Designing a nanobody against a YiiD C-terminal domain

The target is a YiiD C-terminal domain-containing protein from Pontiella sp.: MTVDPFIHIPPAKALGIQLNRFEEGTAELVAPFAKNVNDKGTAFAGSICSMLSLAGWAAITLALREKGIEADVLIVKSEIDYTAAARAALFAEASVRPDKIARALRELAGRGRSRIDLHAKLHSDGIDCAAMAASYAIIRTG

The starting nanobody, numbered sequentially along its chain, is: QVQLVESGGGLVQVGGSLRLSCVVSGSVPDGYVIGWYRQAPGKRREMVADILPNGDASYAGSVKGRFTISRDNAKKTSYLQMNNVKPEDTGVYYCRLMGRGSYWGQGTQVTVSS

Modelled complex:
Amino acid sequence: MTVDPFIHIPPAKALGIQLNRFEEGTAELVAPFAKNVNDKGTAFAGSICSMLSLAGWAAITLALREKGIEADVLIVKSEIDYTAAARAALFAEASVRPDKIARALRELAGRGRSRIDLHAKLHSDGIDCAAMAASYAIIRTG
Amino acid sequence: QVQLVESGGGLVQVGGSLRLSCVVSGSVPDGYVIGWYRQAPGKRREMVADILPNGDASYAGSVKGRFTISRDNAKKTSYLQMNNVKPEDTGVYYCRLMGRGSYWGQGTQVTVSS
């Protein structure tokens, strides 16, 4: 049973963003359309950005927790392509490969920090609506 | 392979109540969202309510406080309780299953009469 990773992130709660699944280094987030509508009746781009950013954050954070590591995970750069309008429930997904986690664990043990690059995507109504490439800084706590 | 069947539509008087059901059959991955949509004659299909896998519900502004969406994951069923109905609620109501794919039911007619 996964503890709510967004419990201390009030903006995520305001948008109704939830962890739907985490398995094999892949995090999938879900959010309701009704809380994330812009003035044009489609999904608000800020919500899409938030979901993509948090999907990558969750993938890394949860993968490290599976290995017994607590760390601050901070997005430091992102680039998002918005390719279609979203008009239904929002699903964002990000994956982190096992080799990237293994490298991050070594770097955290050595110098207390690491960096992971990943991709995330968002779909709605079976349509790919946005994609992100992003870099995250990882800083060991404690 | 996934099928959604709505039921419970019919004629209801202004201010009355109606409960719609949507039964999902077939092999469905975990983590799906269920939505209810409606379409009035000559209008686009619009979202009425969504309910996330954990039961959290969200509503269109036009139905907040009047409609309640629920789901029973064990029965693969969603319900839309429509209270204090208005003439503008008339239309065909569709349930929709959302996840990796998207599936629609055939719809059930709701007609609100004065």

Every structure and outcome here is a computer's prediction of the interface, not a laboratory measurement.

The first step tries G31V on the target, and the prediction is a large impairment. The binder's Gly31, in CDR1, makes a backbone hydrogen bond to the target's Asn20. With valine, no reliable complex emerges. Glycine allows backbone angles that a branched residue resists, so the swap may distort the loop that presents this bond.

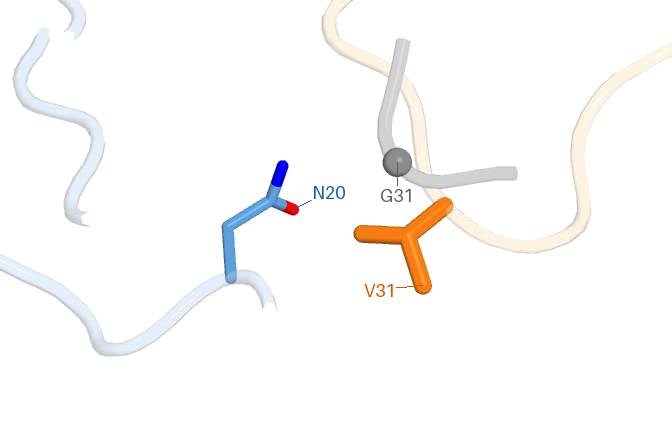
G31V near the target's Asn20, with the old side chain gray, the new one orange and target residues blue. Here and below, any dashes link polar atoms that lie close in one sampled model; the text follows the consensus of the predictions, so the two can differ.

The thing to know about M98K is that it greatly weakens the predicted interaction. The binder's Met98, in CDR3, rests against the target's Ala89, whereas the lysine variant cannot be placed with confidence. The side chains are similar in length, so the likely trouble is a charge on a nonpolar patch.

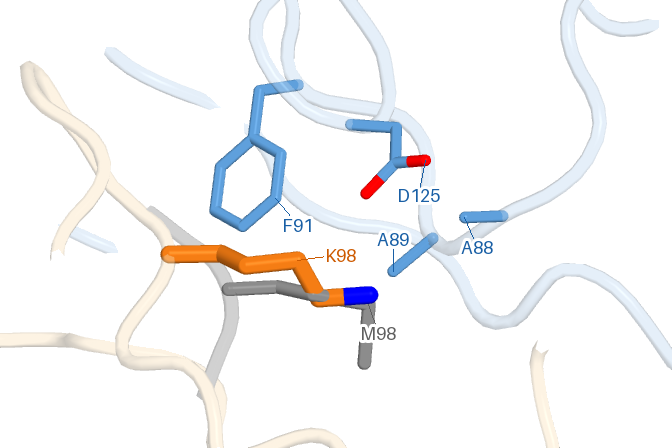
M98K beside the target's Ala88, Ala89, Phe91 and Asp125.

Together, N54E and R100L are a large loss for predicted binding. The binder's Asn54, in CDR2, hydrogen-bonds to the target's Gln18. Its Arg100, in CDR3, forms a salt bridge with the target's Glu93, though it also lies near the like-charged Arg21. The double variant has no dependable pose, and this step cannot divide the blame.

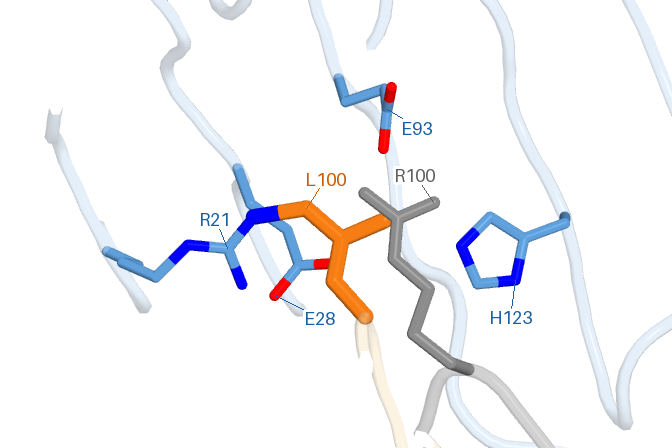
R100L among the target's Arg21, Glu28, Glu93 and His123.

For L52H, the forecast is a severe impairment. The binder's Leu52, in CDR2, nestles against the target's Gln18, Val30 and Pro32, and with histidine the binding mode becomes uncertain. A flat, polar ring is probably a poor substitute for leucine on this largely greasy surface.

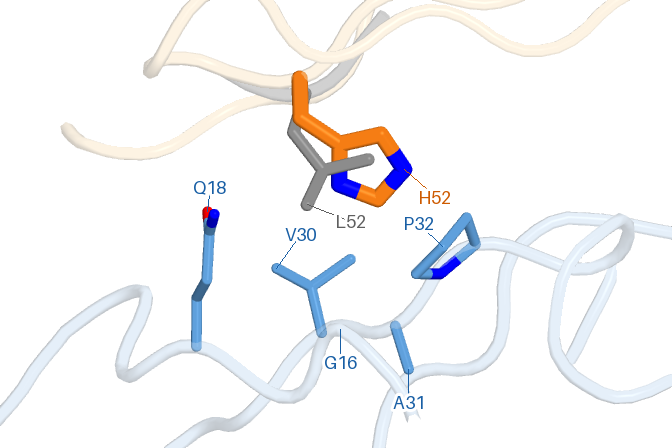
L52H with the target's Gln18, Val30, Ala31 and Pro32.

What matters about G99S is that it strengthens the modelled interaction. This CDR3 position only grazes the target's Phe91 and His123, before and after, so its own contacts do not explain the result. Next door, however, the binder's Arg100 gains a backbone-to-backbone hydrogen bond with the target's Gly126, suggesting that serine favors a useful loop shape. This variant becomes the current lead.

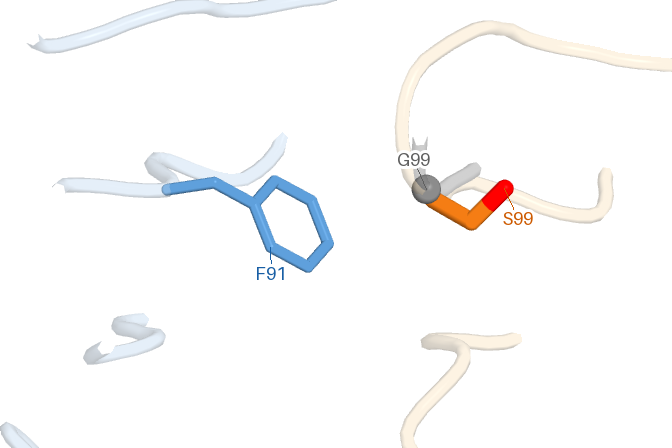
G99S next to the target's Phe91.

D50Q is a loss for computed binding. The binder's Asp50, in CDR2, hardly reaches the target, while glutamine leans on the target's Pro32 and hydrogen-bonds to the backbone of its Phe33. Meanwhile, the binder's Arg100 trades its salt bridge with the target's Glu93 for one with Asp128. These contacts give no clear reason for the decline, and Asp50 stays.

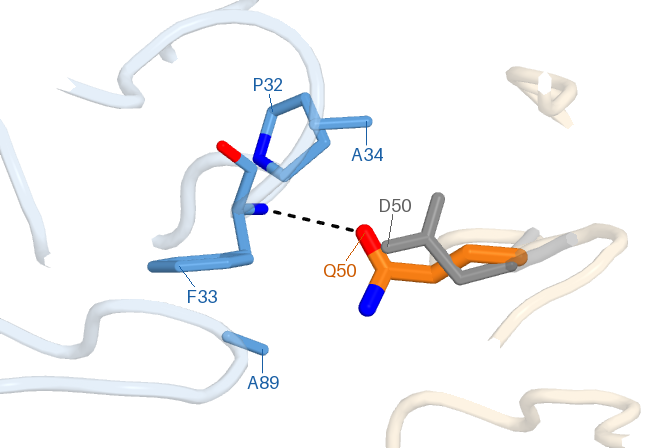
D50Q facing the target's Pro32, Phe33, Ala34 and Ala89.

S58D on the target is a predicted wash. In the current lead, the binder's Ser58, in CDR2, skims the target's Pro32, Ala34 and Lys35. Aspartate presses against Ala34 and forms a salt bridge with Lys35, but the binder's framework Met47 loses its contact with Ala34, and Arg100 again switches from the target's Glu93 to Asp128. An exposed salt bridge may barely repay the cost of shedding water. The swap is not kept.

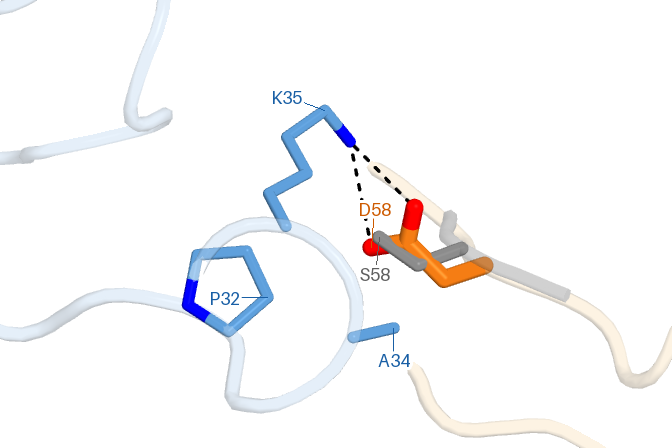
S58D alongside the target's Pro32, Ala34 and Lys35.

The point about V33W is that it sharply weakens the predicted interaction. The binder's Val33, in CDR1, fits against the target's Ala89 and Phe91, and tryptophan leaves no convincing complex. Both residues are hydrophobic, so the large ring probably exceeds the available room.

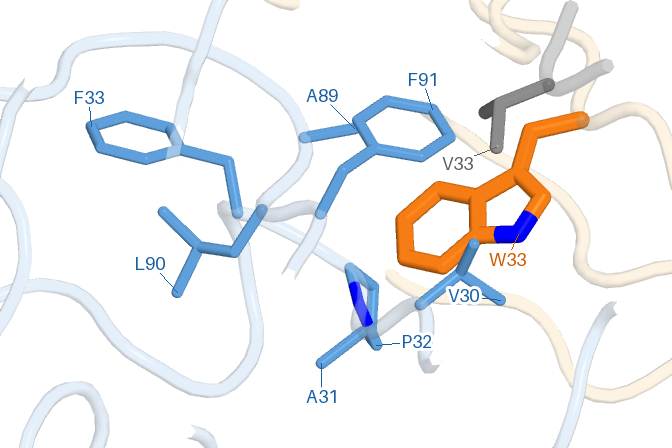
V33W amid the target's Val30, Pro32, Ala89 and Phe91.

Combined, V33D and R100I are a heavy loss for modelled binding, and no trustworthy pose results. Aspartate brings a charge to the nonpolar site of the binder's Val33. Isoleucine cannot reproduce the salt bridge from the binder's Arg100 to the target's Glu93, or its hydrogen bond to His123. Either swap could be responsible, or both.

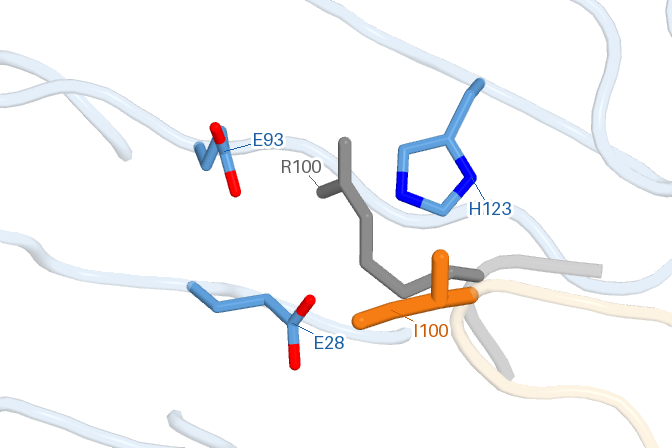
R100I, laid onto the earlier design's pose, with the target's Glu28, Glu93 and His123.

Trying N54E alone gives a large predicted impairment. The binder's Asn54 both hydrogen-bonds to and lies against the target's Gln18, but glutamate makes only glancing contact. Added packing between the binder's Leu52 and the target's Val30 does not compensate. The site seems to suit a short, neutral amide. This swap may be enough to explain the earlier result with R100L, whose own effect remains unknown.

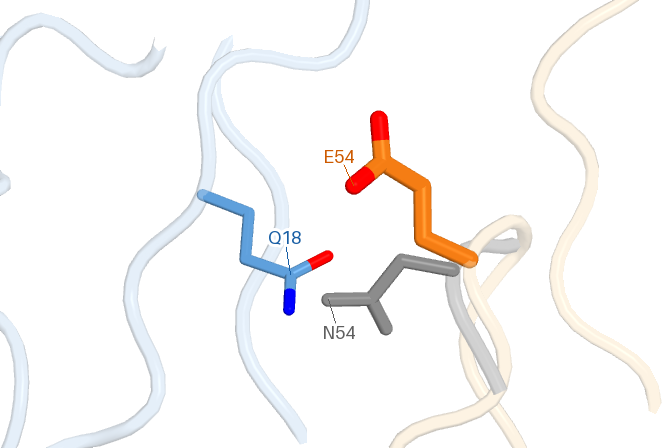
N54E beside the target's Gln18.

The thing to know about S102K is that it greatly weakens the computed interaction. The binder's Ser102, in CDR3, hydrogen-bonds to the target's Asp125. Lysine might seem a natural partner for that acid, yet the variant finds no settled pose. It may simply be too long for such a close approach.

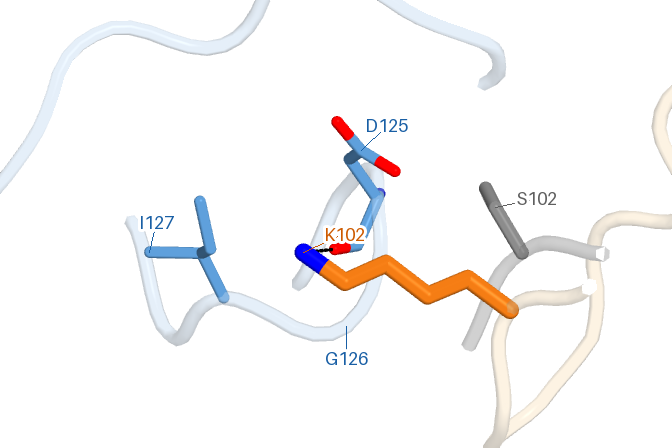
S102K near the target's Asp125, Gly126 and Ile127.

V33P is a major loss for predicted binding. The binder's Val33 contacts with the target's Ala89 and Phe91 give way to an unresolved binding mode. Proline is compact and nonpolar, but it constrains the backbone and lacks an amide hydrogen, so this position probably depends on backbone geometry as well as size.

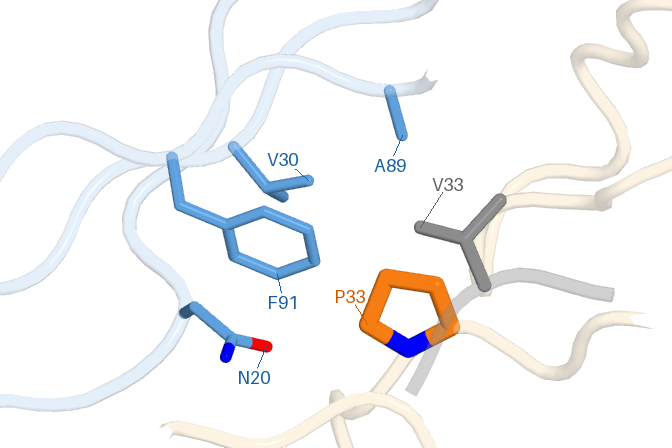
V33P with the target's Asn20, Val30, Ala89 and Phe91.

For S102H, the prediction is an impairment. Histidine keeps the hydrogen bond to the target's Asp125 and adds packing there. However, the binder's Arg100 loses its backbone bond to the target's Gly126, while gaining a salt bridge with Asp128, and the binder's Asn54 stops packing against the target's Gln18. As with lysine, extra bulk may disturb the fit, so Ser102 stays.

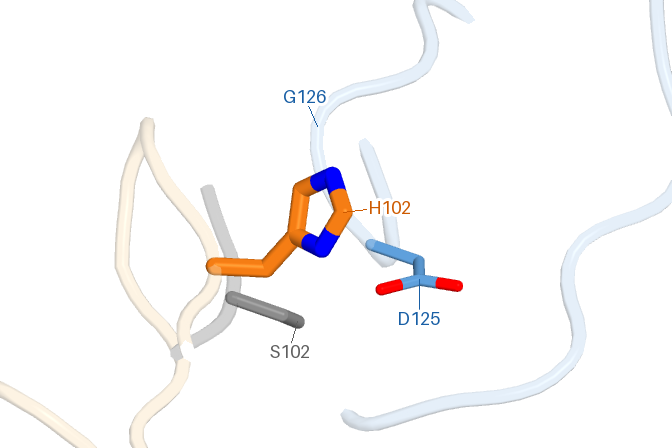
S102H next to the target's Asp125 and Gly126.

What matters about S58L is that it strengthens the predicted interaction. Where serine only brushes the surface, leucine lies against the target's Pro32 and Lys35. The binder's Pro53 also gains contact with the target's Val30, although its Met47 leaves Ala34. Proline's ring and lysine's hydrocarbon stem offer nonpolar surface, which may be why leucine helps where aspartate makes little difference. S58L joins G99S in the current lead.

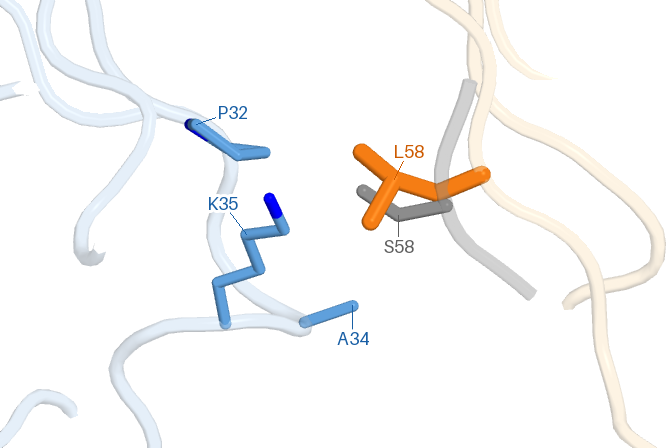
S58L alongside the target's Pro32, Ala34 and Lys35.

Together, S99R and R100K are a gain for predicted binding. Unlike serine, the binder's Arg99 forms a salt bridge with the target's Glu28 and lies against Phe91. Lys100 gives up arginine's hydrogen bond and packing with the target's His123 but keeps the backbone bond to Gly126. The binder's Ser102 adds a backbone hydrogen bond to the target's Asp125. Arginine's reach and charge plausibly suit position 99, but neither swap is tested alone. Both are kept.

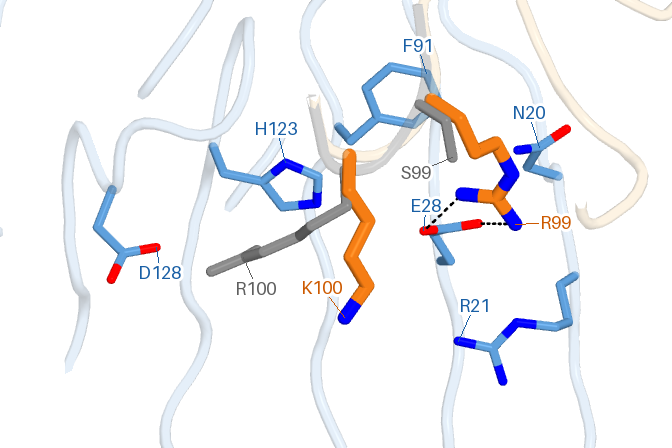
S99R and R100K with the target's Glu28, Phe91, His123 and neighboring residues.

The best design overall carries S58L, G99R and R100K relative to the start. It is predicted to bind far better, with a confidently modelled interface, and its sequence is: QVQLVESGGGLVQVGGSLRLSCVVSGSVPDGYVIGWYRQAPGKRREMVADILPNGDALYAGSVKGRFTISRDNAKKTSYLQMNNVKPEDTGVYYCRLMRKGSYWGQGTQVTVSS

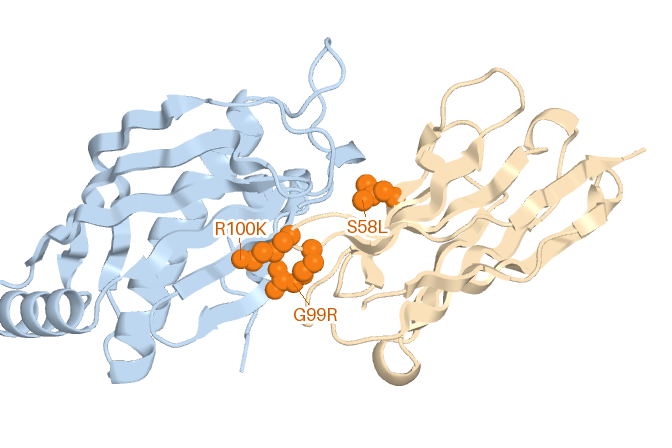
The final complex, with the target pale blue, the binder pale orange and side chains that differ from the start as orange spheres.

The predictions favor a binder with a well-fitted nonpolar center. Val33 and Met98 cover the target's Ala89, while Leu52, Pro53 and Leu58 cover its Val30, Pro32 and the neighboring Gln18 and Lys35. Around this center, they favor small residues for close hydrogen bonds: the binder's Gly31 to the target's Asn20, Asn54 to Gln18, and Ser102 to Asp125. In CDR3, basic side chains meet the target's acids, Arg96 at Asp125 and Arg99 at Glu28, with the backbone of Lys100 bonded to the target's Gly126.

On the binder, the predictions argue against branching at 31, great bulk or proline at 33, glutamine at 50, a polar ring at 52, glutamate at 54, lysine at 98 and larger side chains at 102. An added contact counts for little unless the rest of the modelled interface keeps its fit.